# Mutating an antibody Fv against an archaeal SRP19

The target was the archaeal signal recognition particle 19 kDa protein: MKDKGKLVIWPAYIDQTRSRSNGRIISRKNAVKEPHLNEIKDAAKNLGLNPEVEPEKAYPKSWWEVSGRVLVDDRGPKSVIAKQISLEIRKKRGKGVPAKT

Starting Fv, with heavy (HC) and light (LC) chains each numbered sequentially: VH: DVQLQESGPSLVKPSQTLSLTCSVTGDSVTNKNWSWIRKFPGNRLEYMGFVNEYGKTAYNPSLKSRISITRDTSKNQYYLDLNSVTTEDTATYYCANRLLKYWGQGTLVTVSA VL: DIVLTQSPATLSVTPGNSVSLSCRASQSVGSRLHWYQQKSHESPRLLIKYGSELASGIPSRFSGSGSGTDFTLSINSVETEDFGMYFCQQMLSKTGTFGGGTKLEIK

Folding the sequences together gives this model.
């Protein structure tokens, strides 16, 4: 039971290019443009969330874009965890250069 | 480890339906998204379409309504049907997952009178 | 439709030298561009995902760069096992398209 007891983090949750109705669960200013599955995995690992990657899963609202998903430890509200992951990705991408929009 | 194997006829006559099977081992056909790709003489690749883990499909517009991709979960297989073939459908046909990480060995299908 | 143009069509190289292969998209695909290698009598092999992410098990002499419309596959110090066809593919659309390929051959 792959998602039992863990939080599911979809790339859509933190994608700056998506509306909230299309899956984003954090504010656009905290999101990242086109987050990649490997970036989410690495960010979750750096945060100590013990990520497990499921690369073949597709977010239901964009089922053709097999984005994958990451299972992480349940250490709080999903939106808080997603925000922490997104900010970690932003830090690694720019290293002092914030993502625009 | 996921393994894919194509099977079906190597020769099909014009106007007939080309039917191929992909046998999947090492995972359930319902756990991944599965594709068909073909390579024409001259090394041009064409992505034909896929079926997702829920059975929904998307097809290359160039194939219009000639293509059908289906699956049989009890046999752990998925299928290609290409209707009304012409000699221009002569190609090596591959099954693969949607992400194109796992590929079958390919099967040459010749369309000839 | 999104057209991917690969150049050159053929690239001759002496083993040990480095090469770069180009893929240009007719419109932006963001980072949704992947690279494959296909040797004679083999199935394609995934090399690079999302423009720059090295696929599992691929030697580090392979690298990718670019986003939007212009993408490059680089091979540092080409080895004899690297000769064959190289394809780019966009997956922005539901049924992505492949480039026409670049043949890498021994000089």

All structures and effects described here were computed, and none was confirmed by experiment.

## Step 1

LC Ser31Ile/Lys94Glu greatly reduced predicted binding. LC Ser31 had hydrogen-bonded to target Glu34 and His36, while LC Lys94 lay against target Trp64. Isoleucine has no hydroxyl and glutamate reverses the charge, so either could have been responsible. The mutant could not be placed reliably on the target.

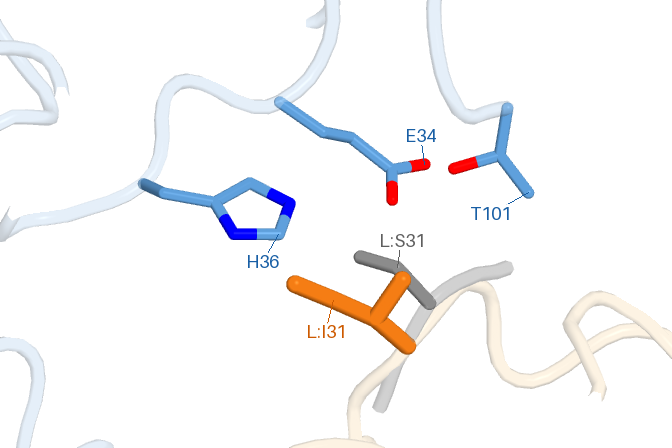
LC Ser31Ile near target Glu34 and His36, with the old side chain gray, the new one orange and target residues blue. Here and below, any dashes link polar atoms that lie close in one sampled model; the text goes by what most predictions agree on, which may be fewer bonds.

## Step 2

HC Tyr54Asp with LC Ser93Gly improved predicted binding and became the running best. Neither original residue had a persistent contact, and afterward only LC Gly93 grazed target Trp64. Glycine may have eased the loop's fit, but the contacts offered little explanation.

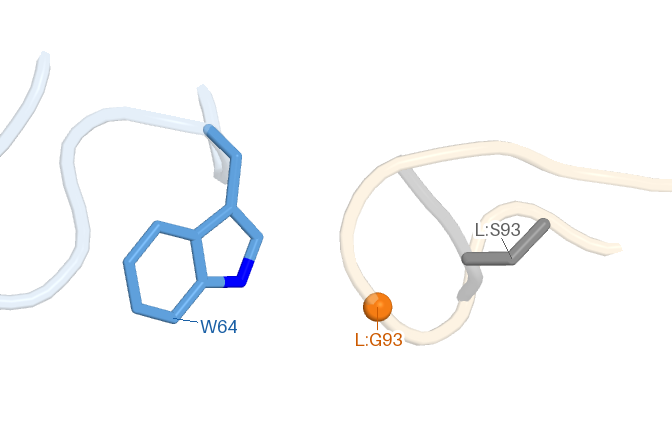
LC Ser93Gly beside target Trp64.

## Step 3

Predicted binding was essentially unchanged by HC Lys56Arg with LC Arg32Lys, and the running best stood. HC Arg56 rested on target Trp63 as lysine had. LC Lys32 preserved the salt bridge to target Glu65 and shed a close approach to the like-charged target Arg18. Either basic residue apparently served at both sites.

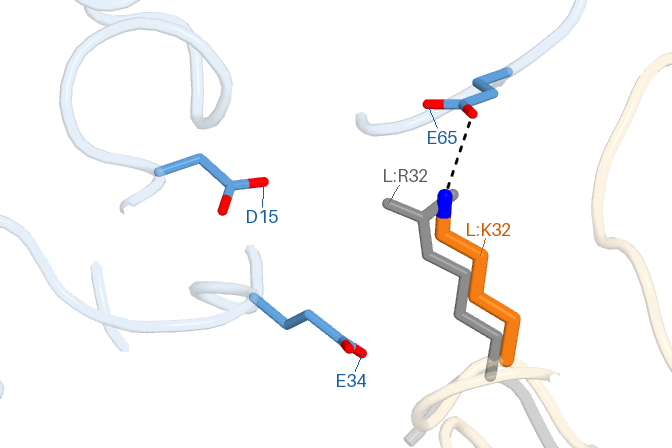
LC Arg32Lys with target Asp15, Glu34 and Glu65.

## Step 4

Combining HC Phe50Tyr/Asn52Leu with LC Glu53His/Lys94Tyr sharply reduced predicted binding. HC Phe50, HC Asn52 and LC Lys94 had together covered target Trp63 and Trp64, and LC Glu53 had hydrogen-bonded to target His36. With four contact residues altered and no dependable model of the complex, the cause remained unresolved.

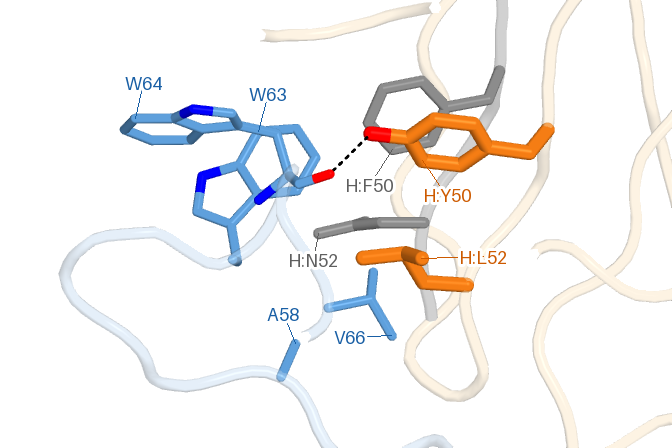
HC Phe50Tyr/Asn52Leu near target Ala58, Trp63, Trp64 and Val66.

## Step 5

HC Asn52Phe/Tyr102Asn with LC Tyr50Asn/Glu53Gln reduced predicted binding. HC Phe52 reached target Ala58 as well as Trp63, and LC Asn50 still met target His36. However, LC Gln53 lost the hydrogen bond to that histidine, and HC Asn102 gave up a faint touch on target Glu56.

Elsewhere, HC Asn33 lost its hydrogen bond to the target Glu56 backbone, and HC Glu53 its salt bridge to target Lys57. These polar losses plausibly outweighed the added packing.

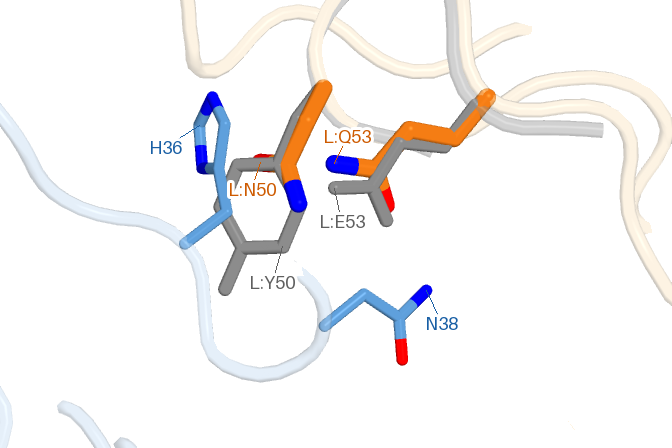
LC Tyr50Asn/Glu53Gln beside target His36 and Asn38.

## Step 6

With HC Arg98Thr and LC Glu53Pro, predicted binding was severely reduced, and no credible bound arrangement emerged. HC Arg98, in CDR-H3, had hydrogen-bonded to the backbone of target Trp64 and leaned on Val66. Threonine lacks that reach, while proline could not replace the bond from LC Glu53 to target His36.

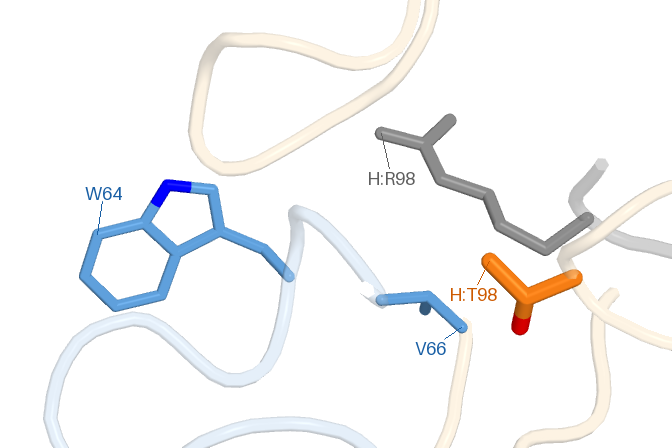
HC Arg98Thr near target Trp64 and Val66.

## Step 7

HC Arg98Glu with LC Ser31His greatly reduced predicted binding, leaving the mutant's position uncertain. The mutations put an acid near the target's acidic Glu65 and a bulky ring where serine had bonded to target Glu34 and His36. Repulsion or crowding could have contributed.

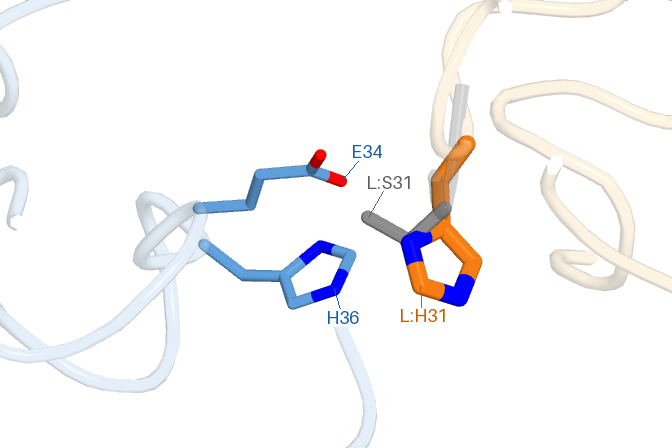
LC Ser31His beside target Glu34 and His36.

## Step 8

HC Asn33His/Glu53Asp improved predicted binding and was carried forward. HC His33 retained both the hydrogen bond to the target Glu56 backbone and the contact with Val66, which its ring may have fitted more closely. The shorter HC Asp53 no longer reached target Lys57, so that salt bridge appeared dispensable.

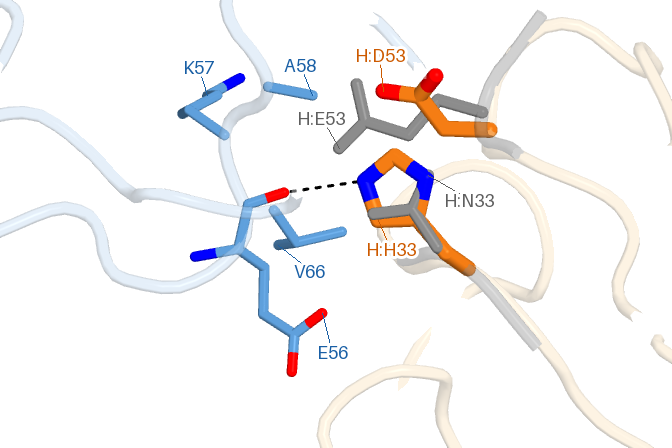
HC Asn33His/Glu53Asp with target Glu56, Lys57, Ala58 and Val66.

## Step 9

Predicted binding was reduced by HC Lys32Arg/His33Gln. HC Arg32 added a salt bridge to its packing against target Glu56, and HC Gln33 hydrogen-bonded to the backbones of target Glu56 and Val66.

The Fv also shifted. HC Asp53 met target Lys57, and HC Asn52 gained contacts with target Ala58 and the Trp63 backbone, but both HC Phe50 and HC Asn52 stopped packing against Trp63. The new bonds probably failed to repay the loss of that aromatic surface.

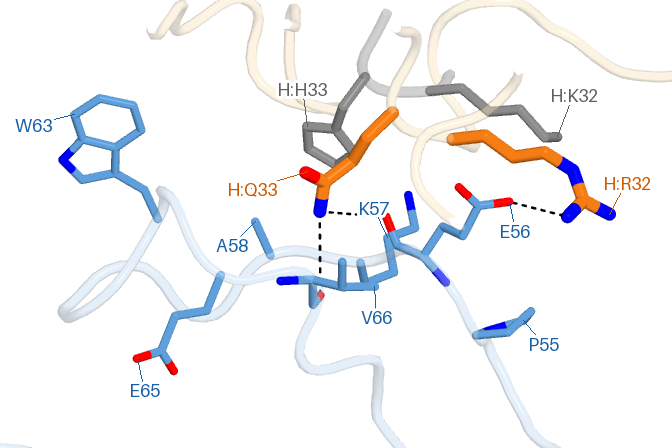
HC Lys32Arg/His33Gln amid target Glu56, Trp63, Val66 and their neighbors.

## Step 10

HC Lys32Arg with LC Gly30Leu/Arg32Lys/Met91Arg improved predicted binding, giving a new running best. HC Arg32 again formed a salt bridge with target Glu56, although HC Leu99 drew away from that residue. LC Leu30 lay against target Glu34, which glycine had only brushed. LC Lys32 held the bridge to target Glu65, and LC position 91 remained out of steady contact.

The added bridge and packing were plausible contributors, though neither was isolated. The result also suggested that HC Gln33 had been the liability in step 9.

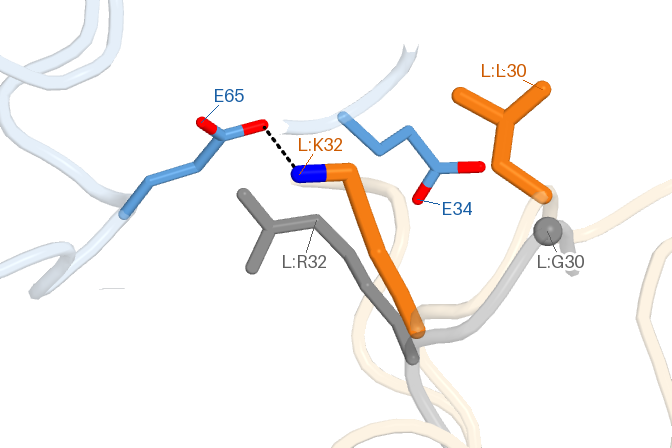
LC Gly30Leu/Arg32Lys beside target Glu34 and Glu65.

## Step 11

HC Asp53Ser/Lys56Arg/Arg98Leu markedly reduced predicted binding. HC position 53 made no lasting contact before or after, and HC Arg56 stayed on target Trp63. HC Leu98 still touched target Val66 but lost the hydrogen bond to the Trp64 backbone. It was the likeliest cause, suggesting that hydrophobic contact alone was insufficient there.

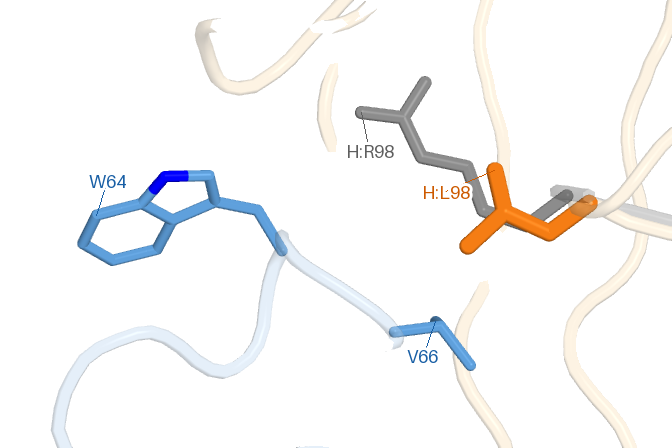
HC Arg98Leu near target Trp64 and Val66.

## Step 12

HC Val29Ile/Lys56Arg left predicted binding about unchanged and was not retained. Neither residue at HC position 29 engaged the target, and HC Arg56 once more matched lysine's contact with target Trp63. HC Leu99 regained target Glu56 without evident benefit.

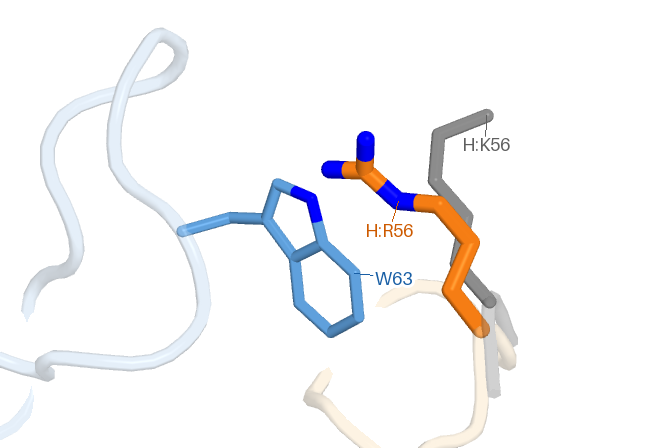
HC Lys56Arg beside target Trp63.

## Step 13

Predicted binding was improved by HC Asn52Ala/Lys56Arg with LC Leu54Arg, and all three mutations entered the running best. HC Ala52 and HC Arg56 both maintained contact with target Trp63, while LC position 54 stayed off the interface. HC His33 moved its backbone hydrogen bond from target Glu56 to Trp63.

Since HC Lys56Arg had seemed neutral earlier, the small alanine may have let Trp63 settle closer, though its effect was not separated from the others.

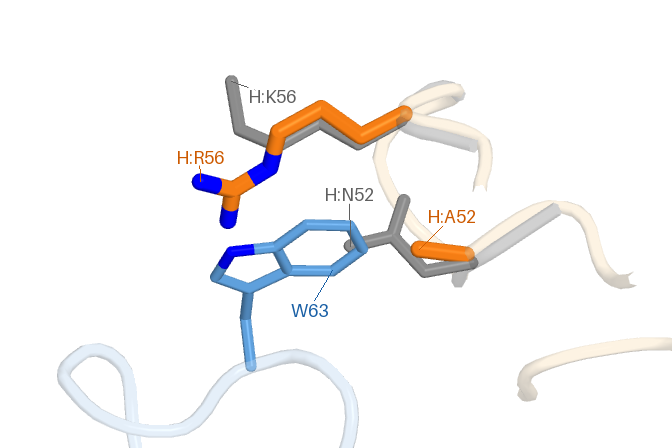
HC Asn52Ala/Lys56Arg around target Trp63.

## Step 14

HC Arg32Tyr/Thr57Phe/Arg98Trp with LC Leu30Tyr reduced predicted binding by a wide margin. HC Tyr32 remained against target Glu56 but forfeited the salt bridge. LC Tyr30 only skimmed target Glu34, and HC Phe57, like threonine, scarcely reached target Trp63.

HC Trp98 kept the hydrogen bond to the target Trp64 backbone and contacted both Glu65 and Val66, so that bond alone could not sustain the design. Removing two positive charges near target glutamates may have mattered more.

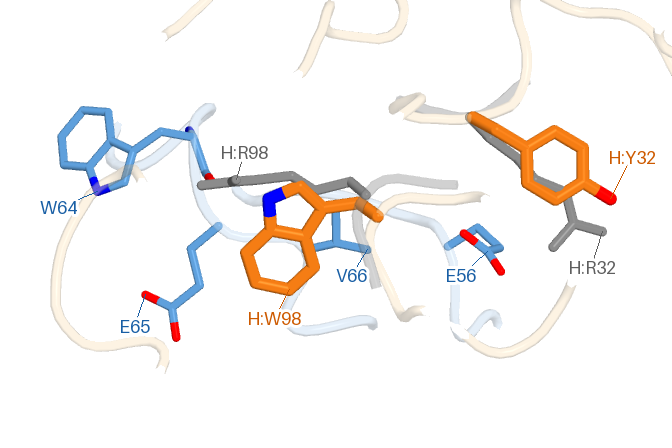
HC Arg32Tyr/Arg98Trp with target Glu56, Trp64, Glu65 and Val66.

## Step 15

LC Leu30Ile/Gly93Lys reduced predicted binding. LC Ile30 still lay against target Glu34, and HC Leu99 recovered its contact with target Glu56, but LC Lys93 lost glycine's light touch on target Trp64. These small differences explained little, although a preference for glycine would agree with step 2.

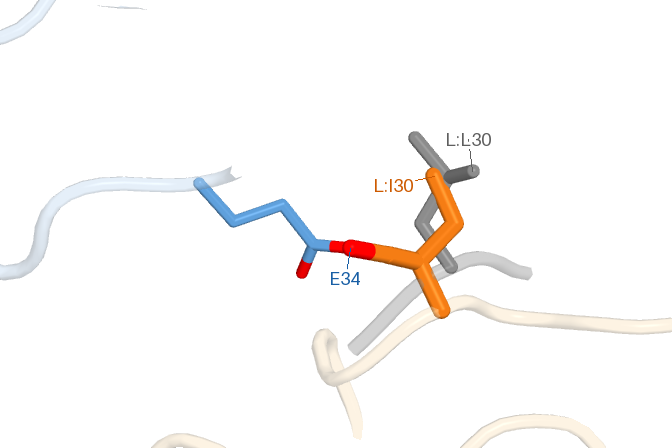
LC Leu30Ile beside target Glu34.

## Step 16

Under HC Arg56Ile with LC Ser31Ile, predicted binding was greatly reduced. HC Ile56 stayed against target Trp63, though without a charge, and HC Leu99 again reached target Glu56. LC Ile31 rested on target His36 but lost both the backbone and side-chain hydrogen bonds that serine had made to target Glu34. Together with steps 1 and 7, this pointed to a need for serine's small, polar side chain.

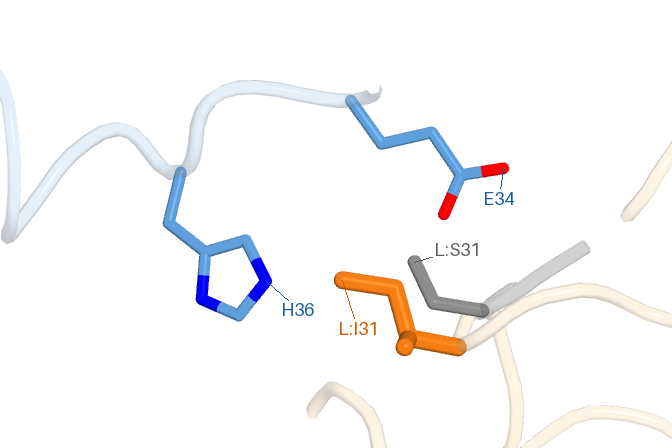
LC Ser31Ile with target Glu34 and His36.

## The final design and what the target favored

The best design came from step 13 and combined the mutations of steps 2, 8, 10 and 13. Its predicted binding was greatly improved over the start, and its interface was modelled with confidence.

Final sequence: VH: DVQLQESGPSLVKPSQTLSLTCSVTGDSVTNRHWSWIRKFPGNRLEYMGFVADDGRTAYNPSLKSRISITRDTSKNQYYLDLNSVTTEDTATYYCANRLLKYWGQGTLVTVSA VL: DIVLTQSPATLSVTPGNSVSLSCRASQSVLSKLHWYQQKSHESPRLLIKYGSERASGIPSRFSGSGSGTDFTLSINSVETEDFGMYFCQQRLGKTGTFGGGTKLEIK

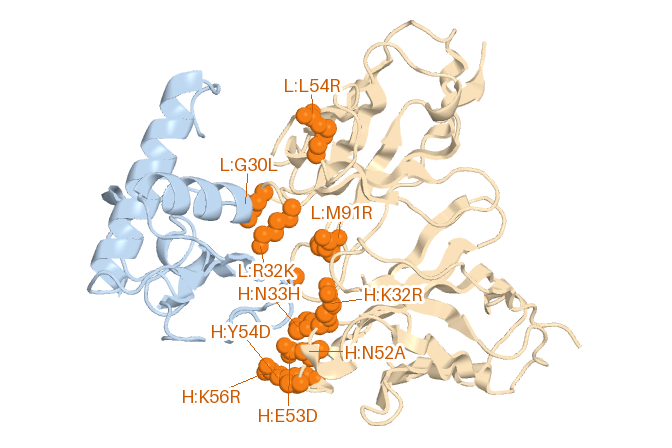
The whole final complex, with the target pale blue, the binder pale orange and side chains that differ from the start as orange spheres.

The predictions favored a binder that covered the target's Trp63–Val66 loop and met its glutamates with positive charges or hydrogen-bond donors. Target Trp63 and Trp64 were covered by aromatic HC Phe50, small HC Ala52, and the long basic side chains of HC Arg56 and LC Lys94. HC His33 and HC Arg98 bonded to the loop's backbone and, with HC Leu99, packed against target Val66.

Target Glu56 paired with HC Arg32 and HC Asn97, and target Glu65 with lysine or arginine at LC position 32. Target Glu34 suited the hydrogen bonds of LC Ser31 and the packing of LC Leu30. LC Tyr50 and LC Glu53 completed the interface at target His36 and Asn38.

Because mutations came in groups, individual preferences remained inferences. The predictions argued most consistently against replacing HC Arg98 or putting bulkier residues at LC Ser31, since every such variant fared far worse. They also disfavored exchanging basic residues for aromatics near the target's glutamates, and gaining polar bonds at the expense of packing against target Trp63.